A phenylalanine stands out among the residues of this site, an aromatic ring in a neighborhood that also holds acidic side chains, arginines and a glycine-rich loop. The target is a 4'-phosphopantetheinyl transferase superfamily protein from Actinomyces, possibly just one domain of it, and the binder is a 64-residue minibinder. All structures and binding changes here are computed, not measured.

Target sequence: MTNLQFLIGGLTRYGLVAIESFSPLQCILFPEEIAYLEGASFARRSEFKTVRRLAAEALATLNIRRPIMVPSYGGAPTWPTEVIGSLTHCKGYAAAAIAYRAIVDAIGIDAERNIPVTSRTFQIATNKTEQEYLDTVTSIDPTITNRLLLSAKESAFKAWFPKEHKKLLLRDIRIEIHAGGSFCAKLPIGGRTCSLHYGRWMRSADLLITAFIVPSGEWPTRD

Starting binder: MTIDEAMDIIANKPVDSPEVRAAEAFLAANPDDLEGHRDDLRALSHRILGDGDIPEFLRYIASR

Computed backbone of the complex, before any changes:
């Protein structure tokens, strides 16, 4: 069982597919993807190939050939029309999660090594209310809290952006983390702030994984 | 200009200001040096997303 399958286990019964790798993978890329990577570092090319290989393997479980997957505006990968998915990578780890759009309205996953969050990143990604919230949280291991918060914001943003396609600063995503492996995200949807309780998180050694997955029919309607 | 200075400019100046444009150009010219700064660049990419093109290096840094 993969870490991601453990994290999202209930949804895998309903056709959510999760695949991970702890090693770089090779992938034959389309010319458009090769062009997208012009000027990219070796590390970035390796990350790209790895997550595209995982995407291909995940899509194959649905009998779908991997299409050209040049990242769209805002950095999100392009999926086949009937599929929704999310890709993530960090040092020594990569993962893909996909589902039919019929069962999932929005999905974001994020994996990070638990290294200290720099002061600059923390100030960019949080607001004062949130910083005060973190000072009062005693139920979460304080050595992972800042990184976990950042990862939760990333997975929530990745789910949110394809639905709303607007500017959003990470500091404008309010996260509340719970010791039982859940989190809530407050996100602007249709001009109002909605509290969405679709976050899950886990820790495996120094690896932190978050997922934000909204079942079909549960994304708030506009206005 | 250093990478840290460029990121501070992008974080703190108006999105379409000349200072931000110069900082973005500086980062785009130094892609291999950015690997240690990916978290900051990811957080900054949300600030510069809009209805137009984002700088190509930020799209590739921001992609998941």

The binder starts with helix 1 against target R120 and I124. Helix 3 runs past target D110, E112, R147 and that phenylalanine, F157, and the loop after it meets target Y73. Each round alters the running best.

## Round 1

How do V15L and L44T change binding to the target?

Result: They leave predicted binding about as is, and the starting design remains the running best.

Binder loop position 15 only grazes the target with either side chain. On helix 3, the smaller, more polar T44 still touches target I124, as leucine did. The pose shifts, trading some contact with target R120 for hydrogen bonds from helix 4 to target Y36.

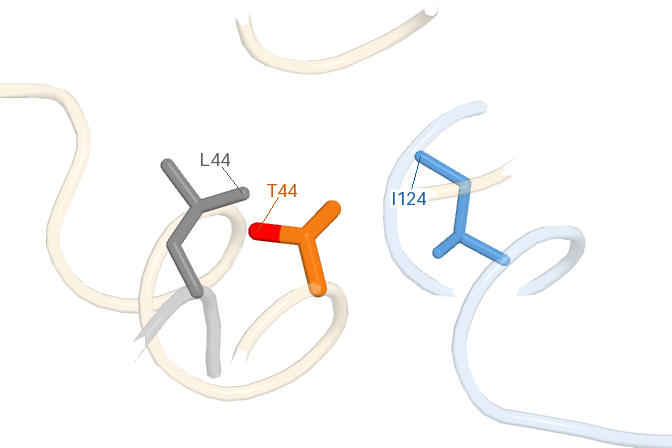
L44T beside target I124, with the old side chain in gray, the new one in orange and target residues in blue. The close-ups each come from a single predicted structure, whose polar contacts are dashed; the discussion ignores those that don't recur across predictions.

## Round 2

Is there any binding penalty from E35F and G52P?

Result: Yes, a penalty is predicted, and the pair is dropped.

The variant cannot be placed reliably on the target. Binder E35, in a loop, hydrogen-bonds to target S41, though it lies near the like charge of target E47. Phenylalanine cannot make that bond. Proline would stiffen the loop where binder G52 skims target Y73. Either swap could be responsible.

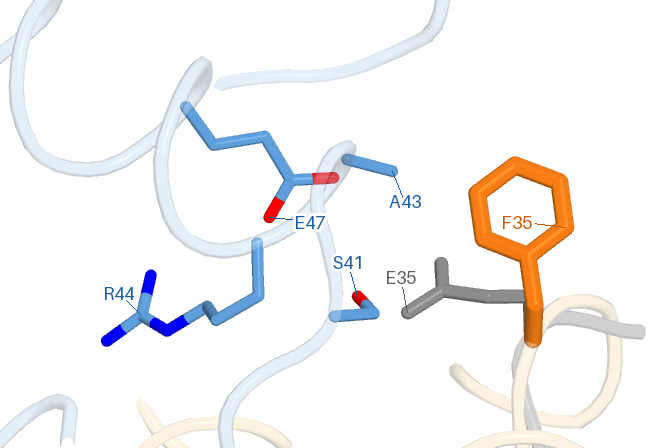
E35F laid onto the earlier pose, near target S41, A43, R44 and E47.

## Round 3

Weaker or stronger: the binder with I54F?

Result: Neither, by prediction, so the running best stands.

Neither residue at this helix 4 position keeps in touch with the target. The pose moves, bringing binder D39 and D40 against target T121 and I124 while binder G50 loses its backbone bond to target Y73. These changes may roughly cancel.

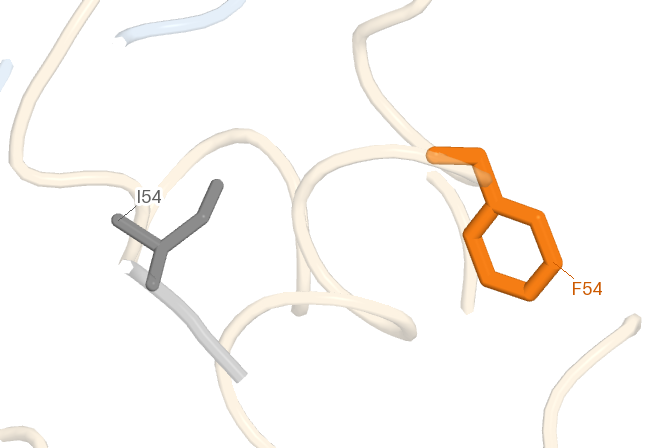
I54F, with the old binder laid onto the new pose and no target residue close enough to draw.

## Round 4

What does D51Q do to binding?

Result: It greatly boosts predicted binding and becomes the running best.

In the loop after helix 3, binder D51 offers only a backbone hydrogen bond to target Y73. Glutamine lies against target Y73, G74 and F157 and hydrogen-bonds to the G74 backbone. A longer, uncharged side chain probably suits this aromatic patch better than a short carboxylate. As the pose adjusts, helix 3 also gains contact with target T121.

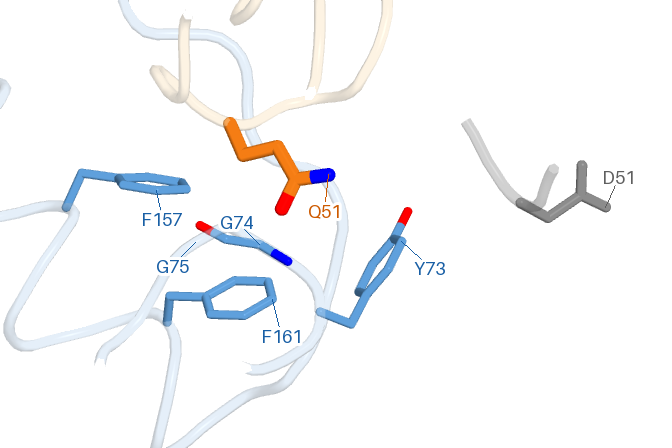
D51Q among target Y73, G74, G75, F157 and F161, with the old binder laid onto the new pose.

## Round 5

Do M7W and G50E carry a binding penalty?

Result: Yes, a large one is predicted, and neither is kept.

No dependable pose emerges. On helix 1, binder M7 rests against target R120, where rigid tryptophan may fit poorly. Binder loop residue G50 brushes target F157, K167 and L168, possibly leaving little room for glutamate. The two effects cannot be separated.

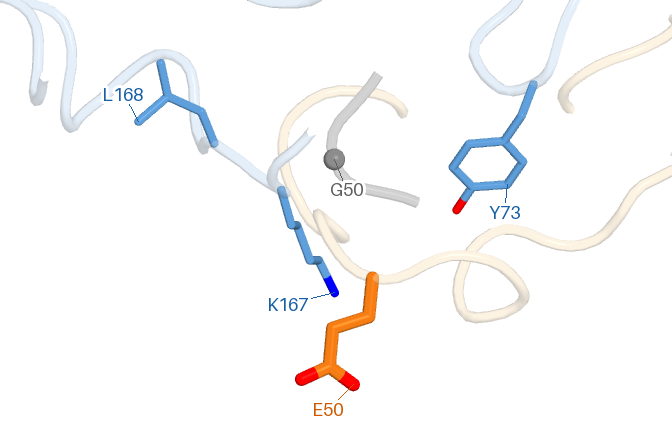
G50E laid onto the earlier pose, near target Y73, K167 and L168.

## Round 6

Is the binder weaker or stronger with D39S?

Result: Much weaker, by prediction, and the swap is set aside.

On helix 3, binder D39 forms a salt bridge with target R147 and touches T121, despite the nearby negative charge of target E112. Serine gives up both the attraction and the repulsion. The variant's placement is uncertain, so the cause is too, but this version of the binder may rely on the bridge.

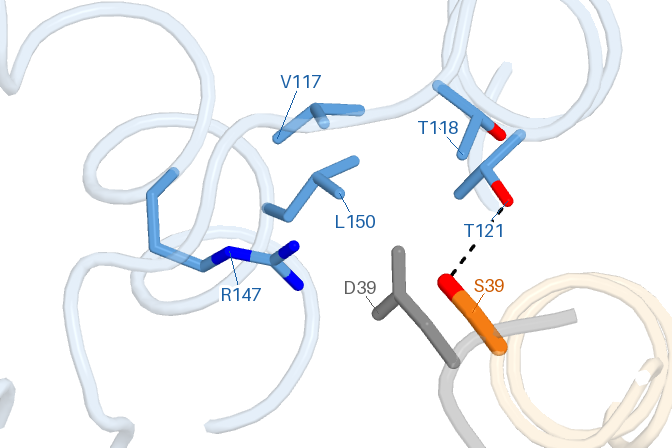
D39S near target T118, T121, R147 and L150.

## Round 7

How does A23G affect binding?

Result: It erodes predicted binding and is not carried forward.

This helix 2 position makes no lasting target contact. Even so, binder D39 and A43 lose interactions with target T121, and binder Q51 loses its bond to target G74. Glycine tends to destabilize helices, so it may loosen the scaffold behind the interface.

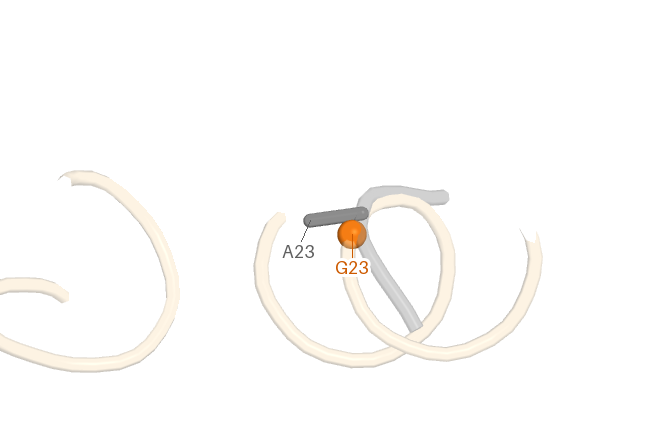
A23G, with the old binder laid onto the new pose and no target residue within drawing range.

## Round 8

Any binding penalty from R47Y and L49W?

Result: Yes, the model predicts one, and the running best is unchanged.

Both positions, late in helix 3, touch the target only lightly beforehand. Binder Y47 just reaches target G74, and W49 makes a backbone-to-backbone bond with it. However, the pose shifts, and binder D39 and D40 lose hydrogen bonds in the target's T118 and T121 region. Together, the bulky rings may displace the helix.

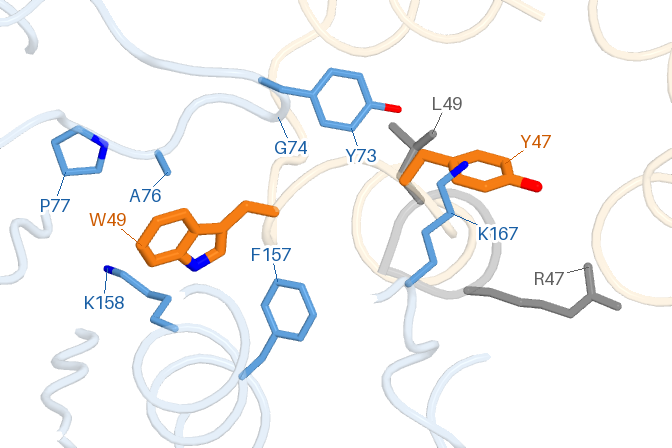
R47Y and L49W near target Y73, G74, F157 and K167, with the old binder laid onto the new pose.

## Round 9

Weaker or stronger: the binder with D4W and D53L?

Result: Far weaker, according to the model, so both are discarded.

On helix 1, binder D4 holds target R120 through a salt bridge and a backbone hydrogen bond. Binder loop residue D53 bonds to the backbone of target G75. Hydrophobic replacements cannot supply the carboxylates' polar interactions, which may explain why no trustworthy pose is found. Neither swap is tested alone.

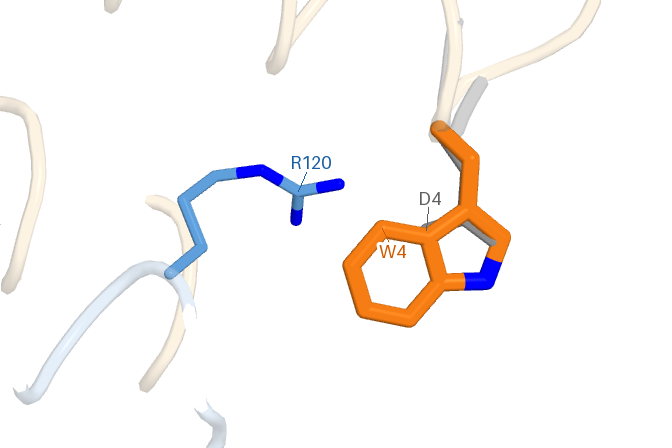
D4W laid onto the earlier pose, beside target R120.

## Round 10

How do H46R and Q51V change binding?

Result: They erode predicted binding and are left behind.

On helix 3, binder H46 hydrogen-bonds to target E154 and nestles against F157 and L170. Arginine keeps those neighbors and turns the bond into a salt bridge. In the binder loop, V51 retains glutamine's neighbors and adds target F161, but lacks the bond to target G74. The contacts look reasonable and do not clearly explain the decline.

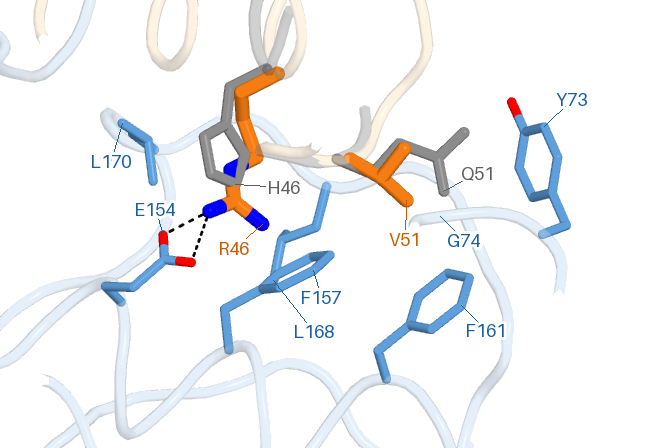
H46R and Q51V among target Y73, G74, E154, F157, F161 and L170.

## Round 11

Does G50A bring any binding penalty?

Result: Yes, a penalty is computed, and glycine stays.

Alanine makes firmer contact with target K167, but the pose shifts. Binder L49 gains contact with target G74 and F157, while binder Q51 loses hold of G74. This loop position may need glycine's small size or backbone freedom, which would also fit the G50E result in round 5.

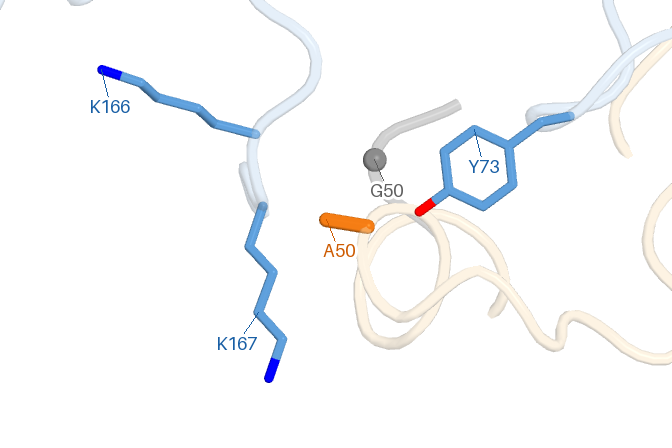
G50A near target Y73, K166 and K167, with the old binder laid onto the new pose.

## Round 12

Do P31A and R38Q make the binder weaker or stronger?

Result: Stronger, by prediction, and both join the running best.

Binder loop position 31 stays clear of the target. On helix 3, R38Q gives up a salt bridge to target E47 with no replacement. Binder E56 now bonds to the target G74 backbone in place of Q51. These contacts do not account for the gain, but they suggest that the E47 bridge and glutamine's own bond are dispensable.

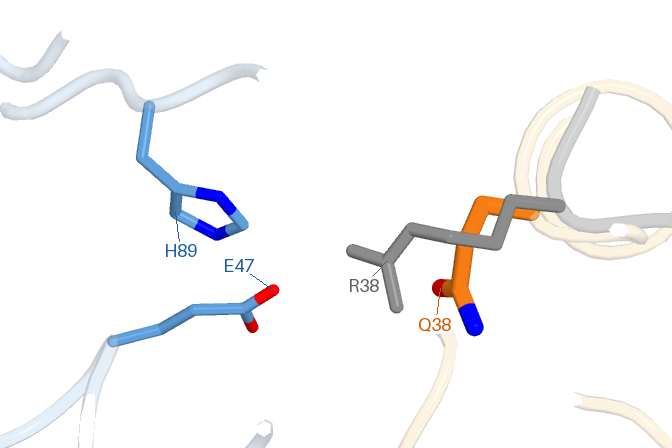
R38Q near target E47 and H89.

## Round 13

What do E24M and D39S do to binding?

Result: They boost predicted binding, giving a new running best.

Position 24, on binder helix 2, has no regular target contact either way. On helix 3, S39 replaces the salt bridge to target R147 with a hydrogen bond and removes a negative charge near target E112.

Yet D39S alone fared far worse in round 6. Here it comes with E24M and follows P31A and R38Q, so its effect appears to depend on the surrounding sequence, and neither new swap earns sole credit.

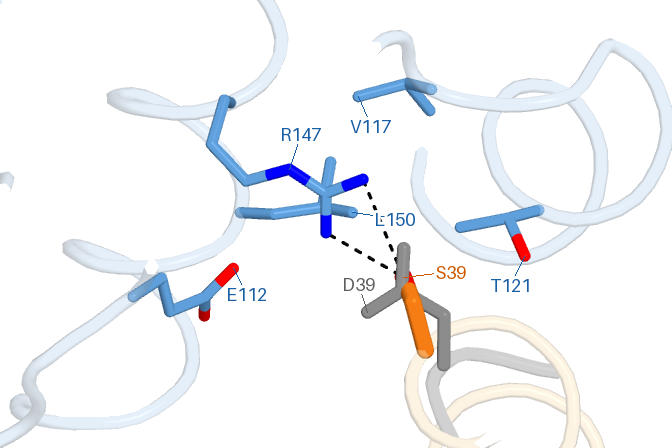
D39S near target E112, T121, R147 and L150.

## Round 14

Any binding penalty from R42E and E56P?

Result: Yes, a heavy one is predicted, and the pair is rejected.

On helix 3, binder R42 forms salt bridges with target D110, E112 and E154. Glutamate puts a negative charge into that acidic cluster. On helix 4, proline loses binder E56's contact with target Y73 and its bond to G74, and the pose shifts. Repulsion is a likely cause, though the proline may contribute.

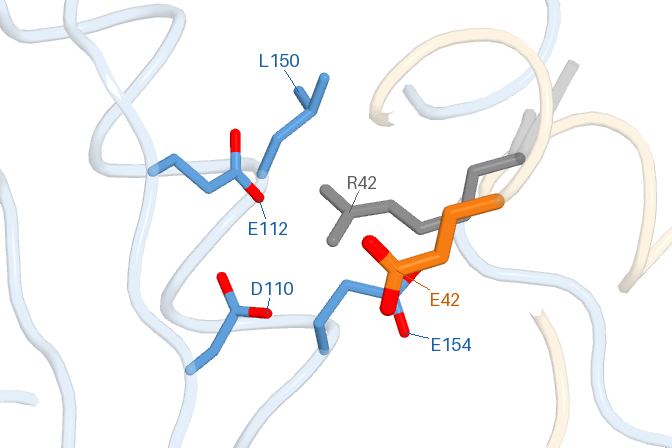
R42E among target D110, E112, L150 and E154.

## Round 15

Weaker or stronger: the binder with H46W?

Result: Much weaker, the model predicts, so histidine stays.

On helix 3, tryptophan keeps the hydrogen bond to target E154 and the contacts with F157 and L170. However, binder Q51 loses contact with target Y73 and F157, and binder R42 no longer lies snugly against E154. The larger ring probably crowds its neighbors out of position.

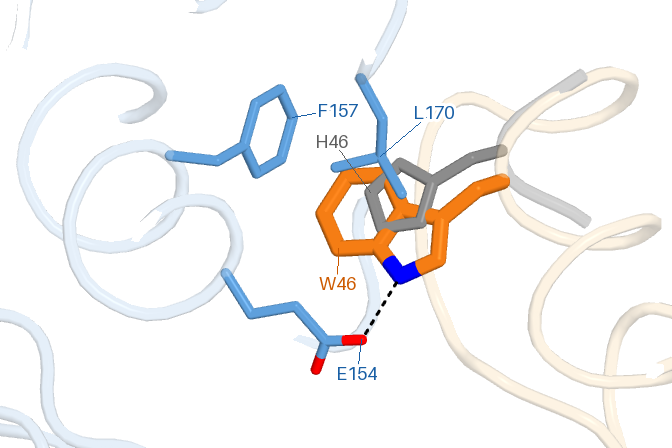
H46W beside target E154, F157 and L170.

## The overall best

The best design comes from round 13 and carries E24M, P31A, R38Q, D39S and D51Q. Its predicted binding is far better than the start's, and its interface is modelled with confidence.

Final binder: MTIDEAMDIIANKPVDSPEVRAAMAFLAANADDLEGHQSDLRALSHRILGQGDIPEFLRYIASR

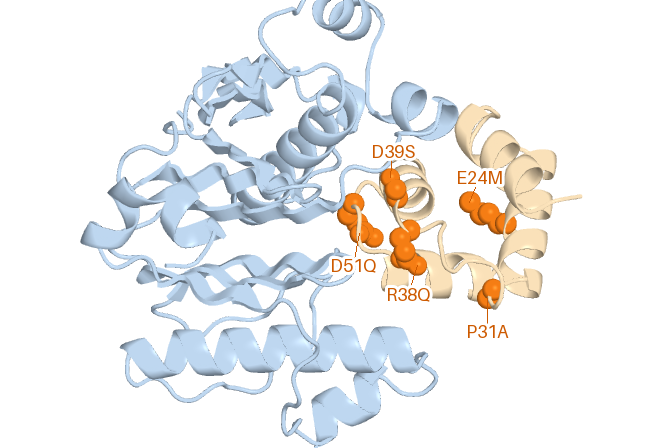
The final complex, with the target in pale blue, the binder in pale orange and side chains that differ from the start as orange spheres.

## What this target wants

The predictions favor a binder anchored by helix 3. It places a positive R42 in the acidic cluster of target D110, E112 and E154, and a compact, hydrogen-bonding H46 between target E154, F157 and L170. Acidic binder residues D4, D8 and D40 meet target R120, while the small A11 and A43 rest against target I124. Position 39 offers target R147 a polar partner, with serine favored only in the later sequence context.

The clearest single gain is an uncharged glutamine at binder position 51, lying against target Y73 and F157. Glycine is favored just before it, and binder E56 adds a bond to the target G74 backbone.

The predictions disfavor tryptophan at 46, alanine at 50 and glycine at 23 in helix 2. Paired swaps also caution, less conclusively, against a negative charge at 42, hydrophobic replacements for D4 and D53, and bulky rings at 47 and 49. A new contact is worth judging by what it displaces elsewhere.